The starting design is an antibody Fv modelled against a largely helical face of a Dabb family protein from Rhodobacterales.

Target sequence: MIKHVVLLDLPKNYDEEELFNIMLGIEDLIQTIPGFTKFEHGPNRDFEGMSKAHAYGFICHFADEDTSRQYIVDPGHKAMGQRLVEMCNGGVKGITVIDLDLVAQKSV

Starting design: VH: QVQLVQSGAEVKKPGSSVKVSCKASGYDDFYYLMSWVRQAPGQGLEWMGRILLTDGDTNYAQKFQGRVTITADKSTSTAYMELSSLRSEDTAVYYCARGKVFLWYILYFEYWGQGTTVTVSS VL: QSVLTQPPSASGTPGQRVTISCSGSSSNIGWNDVNWYQQLPGTAPKLLIYDNNERARGVPDRFSGSKSGTSASLAISGLQSEDEADYYCAAWDSSTGDYVFGGGIKLTVL

Predicted complex (target, then binder):
């Protein structure tokens, strides 16, 4: 199982409506990409003060690596990615992508 | 280790076409692109265009639009560059270069082929 | 005429520090990261510096890059005879959708 984690360096006055519309566009890909099982997003609360300037993030839950590869080349993902680049500080530089390949899971 | 191996030197007449190949080995191409860069004798580097080996998406430099065609064979990890309507000023060394991409942004070229000399003369 | 502007040549003596400049515009160096390529005589180009200031694999720490506004610099400290090469800056140009190179600078080690 792959967790595709994306962190965004947004300007202080970023367009909140645009960001929300981008999040909806990524969420819609659940309907078209088999194995894309969950989408979560929200502001970074930075409780320990260890974040750089990443104010917002989202997590895509992919069943496997093949699902993540399909997402990466998906036209809907590329369209939403472009809009993120246009709003982030430093464009591409303002986007951090982390792909976690889960080793262990513990449930409550 | 990644290696890019290009086809051999070519001598062509004006008005003809040339097709240069570039085979990648020792690496998975999924998240990378292949570009073509040329260098005329005594001149600088000139980007021609690129292809994503995973889906065949292409983008060409405006100068070469209509004359260049970049293709790929995913099964052999081989990219091709065809330049048509050759002129003497197309005499150059043609490099393939493998680079990182984010969305459609070329970030940098990490690996380069050995170059293919194309000579256009009558 | 290259999109990015570099002086045509530079020179230094062994042990010196030399700085190689590159000028662009807001749509290329201003917005996007700068990369540097080294081309030794008779060979293919090699990635030297990427993302403004990151050294490529196997590149000595005497090479460093920096960027300010629409200008970038490559610095070589402790100059050695094997540093004699052509050096190209490069960046993505967001206005044209092209990857652009400087005209190249020939570094001579005297």
């Amino acid at each position: 199982m792959i967790k595709h984690v994306v962190l965004l360096d947004l300007p202080k006055n970023y367009d909140e409506e645009e960001l929300f519309n981008i999040m909806l566009g990524i969420e819609d890909l659940i309907q078209t990409i088999p194995g894309f099982t969950k989408f979560e997003h929200g502001p970074n609360r930075d409780f320990e003060g260890m974040s750089k300037a990443h104010a917002y993030g989202f997590i895509c839950h992919f069943a496997d690596e093949d699902t993540s590869r399909q997402y990466i080349v998906d036209p809907g993902h590329k369209a939403m990615g472009q809009r993120l680049v246009e709003m982030c500080n430093g464009g591409v530089k303002g986007i951090t992508v982390i792909d976690l390949d889960l080793v262990a899971q513990k449930s409550v | 280790q990644v290696q890019l191996v290009q086809s051999g030197a070519e001598v062509k007449k004006p008005g003809s076409s040339v097709k240069v190949s570039c085979k990648a080995s020792g690496y998975d191409d999924f998240y990378y692109l292949m570009s073509w860069v040329r260098q005329a004798p005594g001149q600088g580097l000139e980007w021609m265009g690129r292809i994503l080996l995973t889906d065949g998406d292409t983008n060409y430099a405006q100068k070469f639009q209509g004359r260049v065609t970049i293709t790929a064979d995913k099964s052999t990890s081989t990219a091709y560059m065809e330049l048509s309507s050759l002129r003497s000023e197309d005499t150059a060394v043609y490099y393939c270069a493998r680079g990182k991409v984010f969305l459609w942004y070329i970030l940098y070229f990490e690996y380069w082929g050995q170059g293919t000399t194309v000579t256009v003369s009558s | 005429q290259s999109v990015l502007t570099q002086p045509p040549s530079a020179s230094g003596t062994p042990g010196q520090r030399v700085t190689i400049s590159c000028s662009g515009s807001s749509s290329n160096i201003g917005w996007n990261d700068v990369n540097w390529y080294q081309q030794l005589p008779g060979t293919a180009p090699k990635l030297l510096i990427y993302d403004n200031n990151e050294r490529a694999r196997g590149v000595p720490d005497r090479f460093s890059g920096s960027k300010s506004g629409t200008s970038a610099s490559l610095a070589i400290s402790g100059l050695q005879s094997e540093d004699e090469a052509d050096y190209y800056c490069a960046a993505w140009d967001s206005s044209t959708g092209d990857y652009v190179f400087g005209g190249g600078i020939k570094l001579t080690v005297l």

All complexes are computed models, and the binding outcomes drawn from them are predictions, not measurements. Numbering is sequential along each chain and follows no antibody scheme. Binder residues are labelled heavy or light, and unlabelled residues belong to the target.

In CDR-H1, heavy D28 forms a salt bridge with R69, heavy F30 rests against R69, and heavy Y31 against R69 and I72. Heavy D55 in CDR-H2 pairs with K78. In CDR-H3, heavy F102 meets V92 and I95, while heavy L103, heavy W104 and heavy Y105 together cover K78, G81, Q82, V85 and V92. In CDR-L1, light W31 lies on G91 and light D33 pairs with K93.

In round 1, heavy F30Y yields a binder predicted to grip the target less firmly than the starting design. The phenylalanine lies against R69, whereas the tyrosine cannot be placed reliably. The site may tolerate an added hydroxyl poorly.

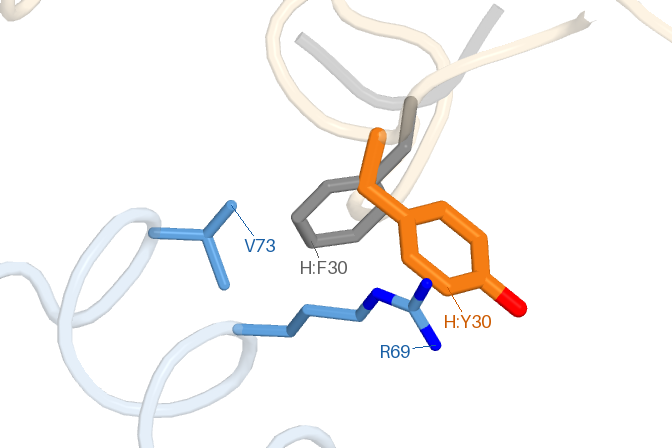
Heavy F30Y near R69 and V73, with the old side chain in gray, the new one in orange and target residues in blue. In every panel, a dashed line is a polar contact in that particular model; the text goes by what most predictions agree on, which may be fewer bonds.

Once heavy L103S is made in round 2, the modelled interaction is severely undermined. The leucine covers K78 and G81, and the serine's position is uncertain. Glycine leaves an open patch on a helix, which a short polar side chain probably cannot fill.

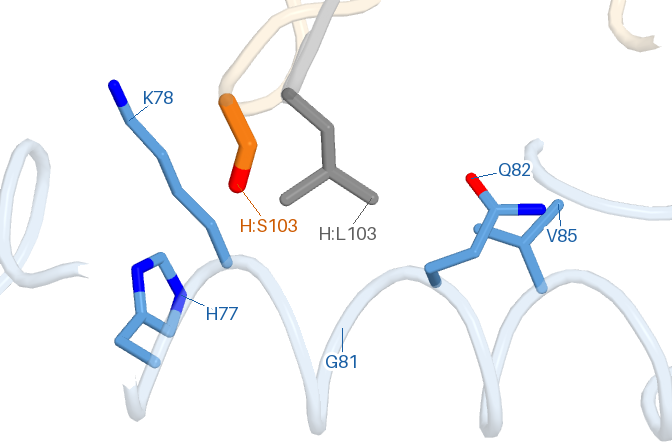
Heavy L103S with target H77, K78, G81, Q82 and V85.

For round 3, modelling suggests that heavy L103G costs the binder a great deal of affinity. No dependable pose emerges, but glycine has no side chain to set against K78 and G81. Together with the serine result, this points to a need for hydrophobic bulk.

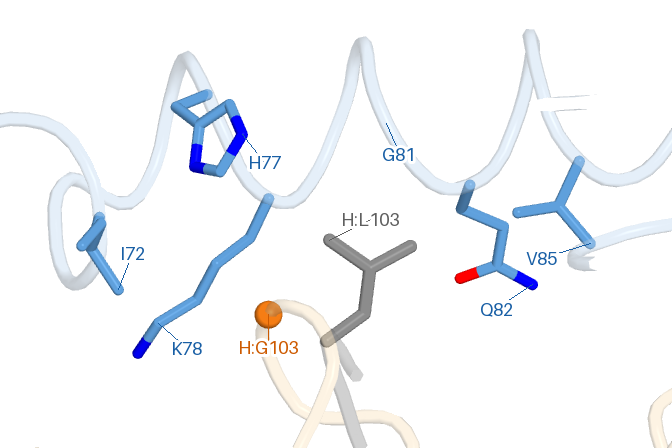
Heavy L103G among target residues including H77, K78 and G81.

The prediction for heavy W104N in round 4 is that binding improves. The tryptophan presses against K78 and Q82, while the asparagine only grazes K78, and heavy L103 also loses its contact with that lysine. A compact amide may suit these polar neighbours better than a large ring. This variant becomes the current lead.

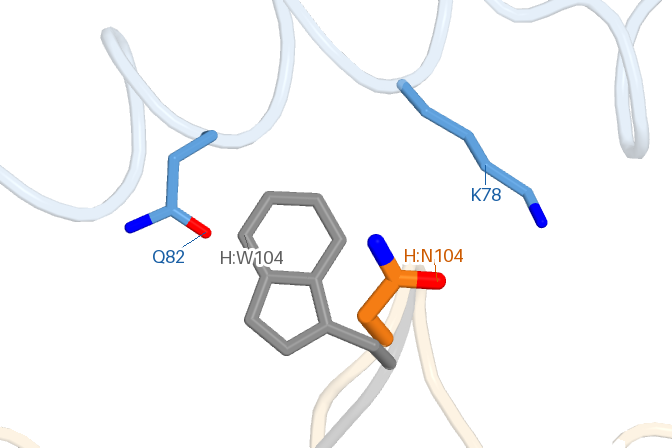
Heavy W104N beside target K78 and Q82.

With heavy T54A in place in round 5, the target is predicted to be engaged better than by the current lead, and the change is kept. Both residues merely brush V73 from CDR-H2. Elsewhere, heavy L103 gains contact with H77 and light W31 with G90, while heavy Y105 loses a hydrogen bond to Q82. The local contacts do not explain the gain, though a smaller residue may let the loops settle differently.

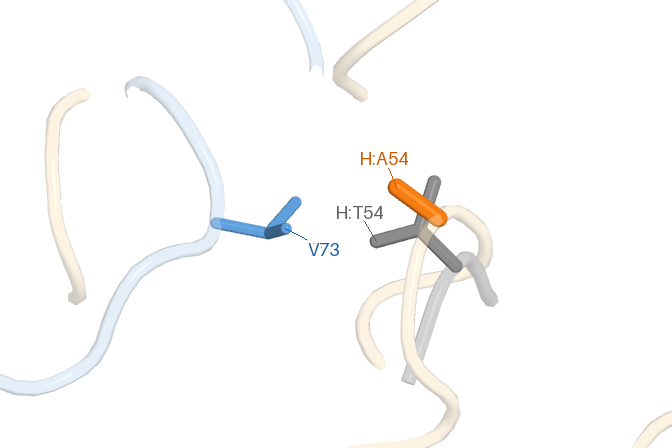
Heavy T54A beside target V73.

In round 6, light W31N yields a binder expected to grip the target more firmly than the current lead. The tryptophan lies across G90 and G91 in a target loop, which the asparagine hardly reaches. A glycine loop exposes polar backbone and may accommodate a small amide more readily than an indole. The change is carried forward with heavy W104N and heavy T54A.

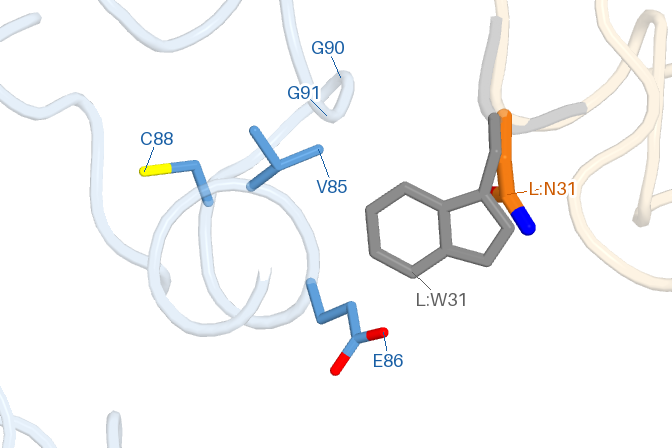
Light W31N near target G90, G91 and their neighbours.

Once heavy Y105F is made in round 7, the predicted interaction is weakened. The phenylalanine keeps the tyrosine's contacts with V85 and V92 and adds Q82, so lost packing does not account for the result. The hydroxyl may be useful where this CDR-H3 ring meets solvent.

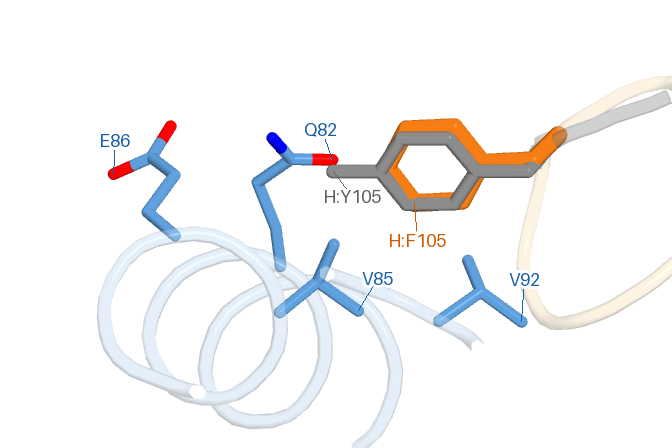
Heavy Y105F with target Q82, V85, E86 and V92.

Modelling in round 8 suggests that, upon heavy A54L, the binder loses affinity. Where alanine only skims V73, leucine sits against both I72 and V73. However, heavy F30 loses contact with both residues, and heavy Y31 with V73. The leucine appears to compete for a hydrophobic patch that the CDR-H1 rings cover better.

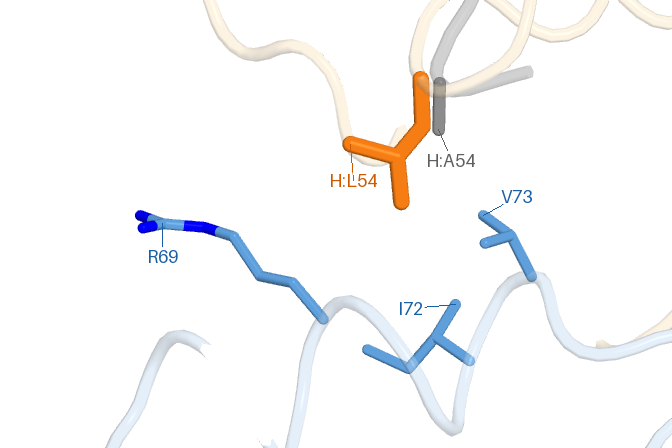
Heavy A54L with target R69, I72 and V73.

For heavy N104V in round 9, the computed outcome is that binding deteriorates. In the current lead, the asparagine and heavy Y31 both hydrogen-bond to K78. The valine rests on Q82 instead, and both bonds disappear. A new salt bridge from heavy D57 to K78 and contact between heavy Y105 and Q82 apparently do not compensate.

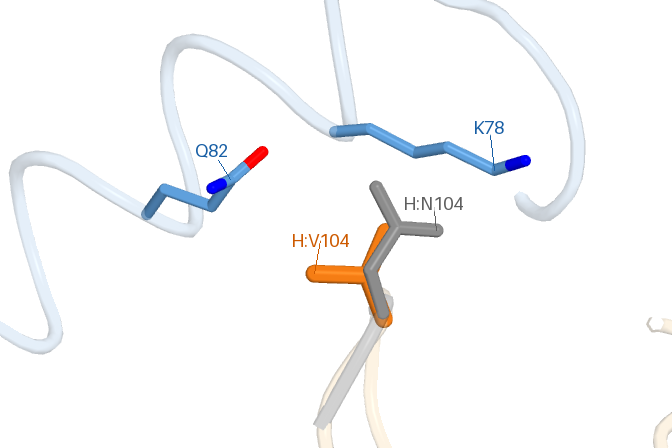
Heavy N104V beside target K78 and Q82.

With heavy N104R in place in round 10, predicted engagement is far worse than for the current lead. The arginine makes only glancing contact with K78, and the hydrogen bonds to that lysine from this position and heavy Y31 are again lost. Polarity alone seems insufficient, as a long, positively charged side chain is a poor partner for lysine.

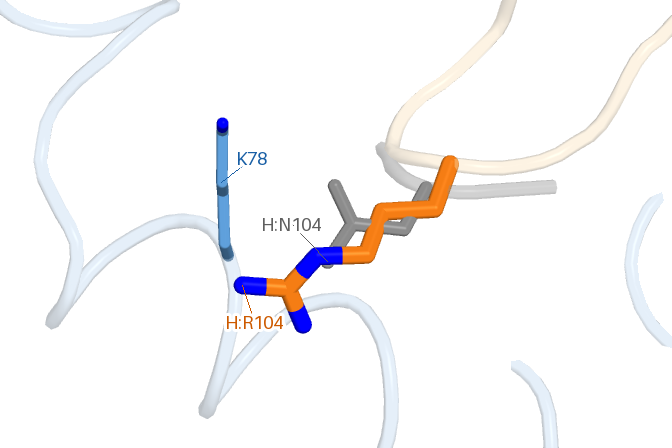
Heavy N104R beside target K78.

In round 11, heavy F102E yields a binder predicted to hold the target far less firmly. In the current lead, the phenylalanine nestles against V92 and the strand residues I95 and V97. The glutamate cannot be positioned with confidence, but burying a carboxylate among these aliphatic side chains would probably be costly.

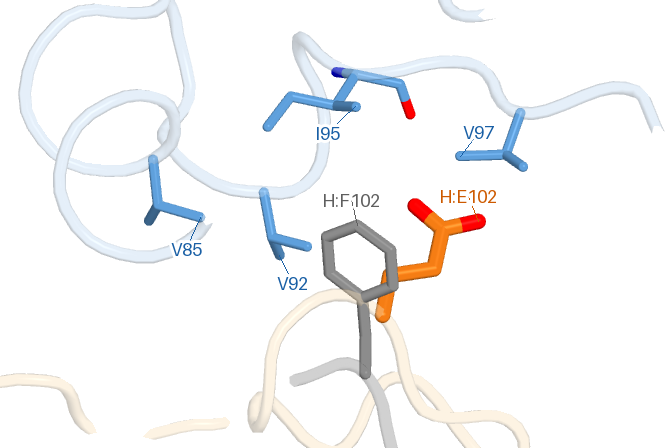
Heavy F102E with target V85, V92, I95 and V97.

Once heavy Y31Q is made in round 12, the modelled interaction is undermined. The tyrosine covers I72 and V73 while hydrogen-bonding to K78, whereas glutamine scarcely reaches I72. Heavy L103 regains K78, but the salt bridge between light D33 and K93 is lost. The position seems to benefit from a ring and a polar tip in one side chain.

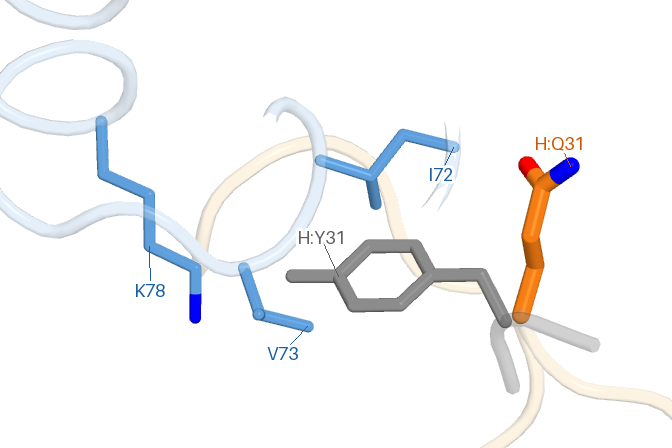
Heavy Y31Q with target I72, V73 and K78.

In round 13, modelling suggests that the binder roughly retains its affinity upon light D51W. The CDR-L2 aspartate has minimal contact with K93, while the tryptophan forms a backbone hydrogen bond with it. Heavy N104 gains packing against K78 and heavy L107 against V92, but light D33 loses its salt bridge to K93. These effects may cancel, and the change is not kept.

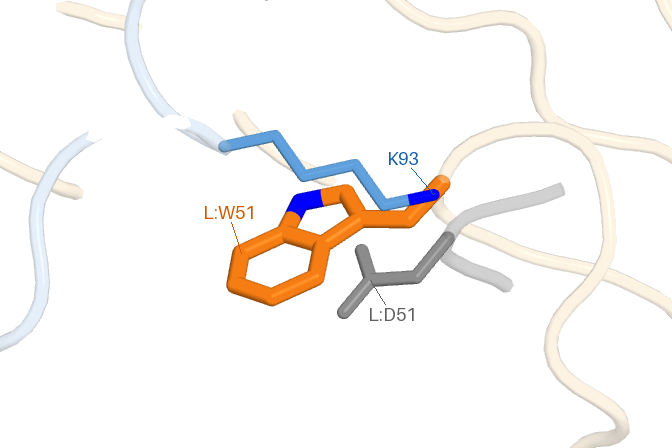
Light D51W beside target K93.

The prediction for heavy D55W in round 14 is that binding deteriorates sharply. The aspartate touches V73 and pairs with K78, whereas the tryptophan lies against R69 and V73 and offers no charge. Heavy F30 and heavy Y31 lose V73, and the latter also loses its hydrogen bond. Although K78 gains a salt bridge with heavy D57 and packing from heavy N104, it now sits near the like charge of heavy R50. Crowding and disturbed charge pairing probably both contribute.

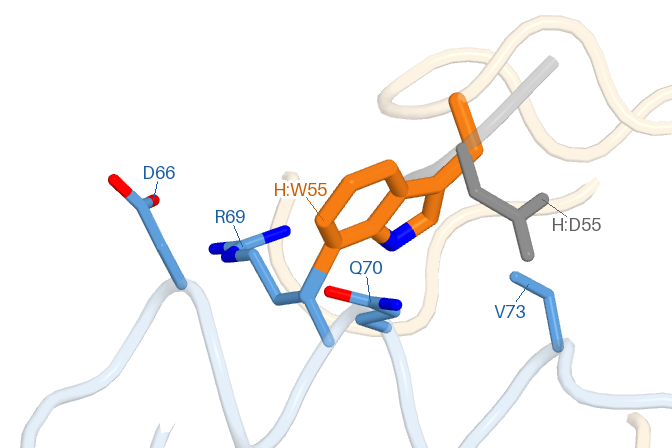
Heavy D55W near target D66, R69, Q70 and V73, with the old binder superposed on the new pose.

With heavy F30Y placed on the current lead in round 15, the target is predicted to be engaged less well. The phenylalanine here spans R69, I72 and V73, while the tyrosine keeps only a faint contact with R69. As in round 1, the hydroxyl seems ill suited to this largely nonpolar seat.

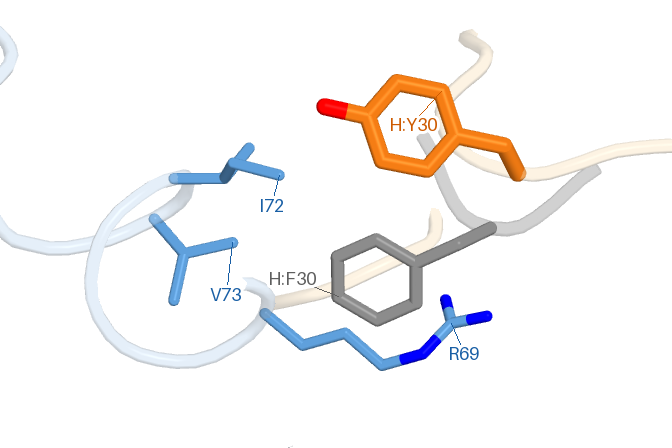
Heavy F30Y with target R69, I72 and V73.

In round 16, light D33T yields a binder expected to grip the target about as firmly as the current lead. The salt bridge with K93 gives way to simple packing, and new packing joins heavy N104 to K78, heavy Y105 to Q82 and heavy L107 to V92. The charge pair thus appears replaceable, and the lead stays as it is.

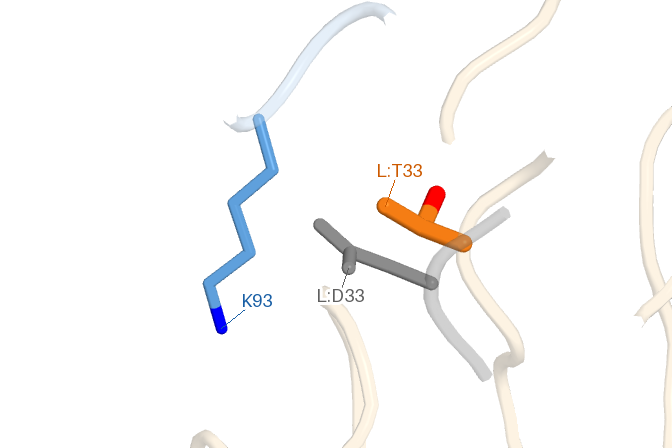
Light D33T beside target K93.

The best design in the series combines heavy T54A, heavy W104N and light W31N. It is predicted to bind far better than the starting design, and its interface is modelled with confidence.

Final design: VH: QVQLVQSGAEVKKPGSSVKVSCKASGYDDFYYLMSWVRQAPGQGLEWMGRILLADGDTNYAQKFQGRVTITADKSTSTAYMELSSLRSEDTAVYYCARGKVFLNYILYFEYWGQGTTVTVSS VL: QSVLTQPPSASGTPGQRVTISCSGSSSNIGNNDVNWYQQLPGTAPKLLIYDNNERARGVPDRFSGSKSGTSASLAISGLQSEDEADYYCAAWDSSTGDYVFGGGIKLTVL

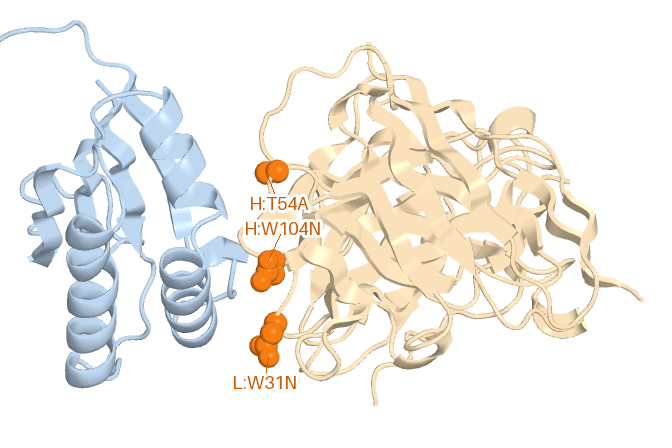
The final complex, with the target in pale blue, the binder in pale orange and side chains that differ from the start as orange spheres.

The predictions favor an interface carried mainly by the heavy chain. Hydrophobic side chains are preferred at heavy F30 against R69, I72 and V73, at heavy F102 against V92, I95 and V97, and at heavy L103 over H77 and G81. Tyrosine is favored at heavy Y31, across I72 and V73, and at heavy Y105, on V85 and V92. K78 is best served by a salt bridge from heavy D55 and hydrogen bonds from heavy Y31 and heavy N104, while the light-chain partners of K93 are more interchangeable.

Extra contact does not reliably improve predicted binding: alanine is preferred at heavy position 54, and asparagine over tryptophan at heavy 104 and light 31. The models argue against crowding V73 from CDR-H2, adding a hydroxyl at heavy 30, placing an acid at heavy 102, shrinking heavy 103, or bringing a positive charge next to K78.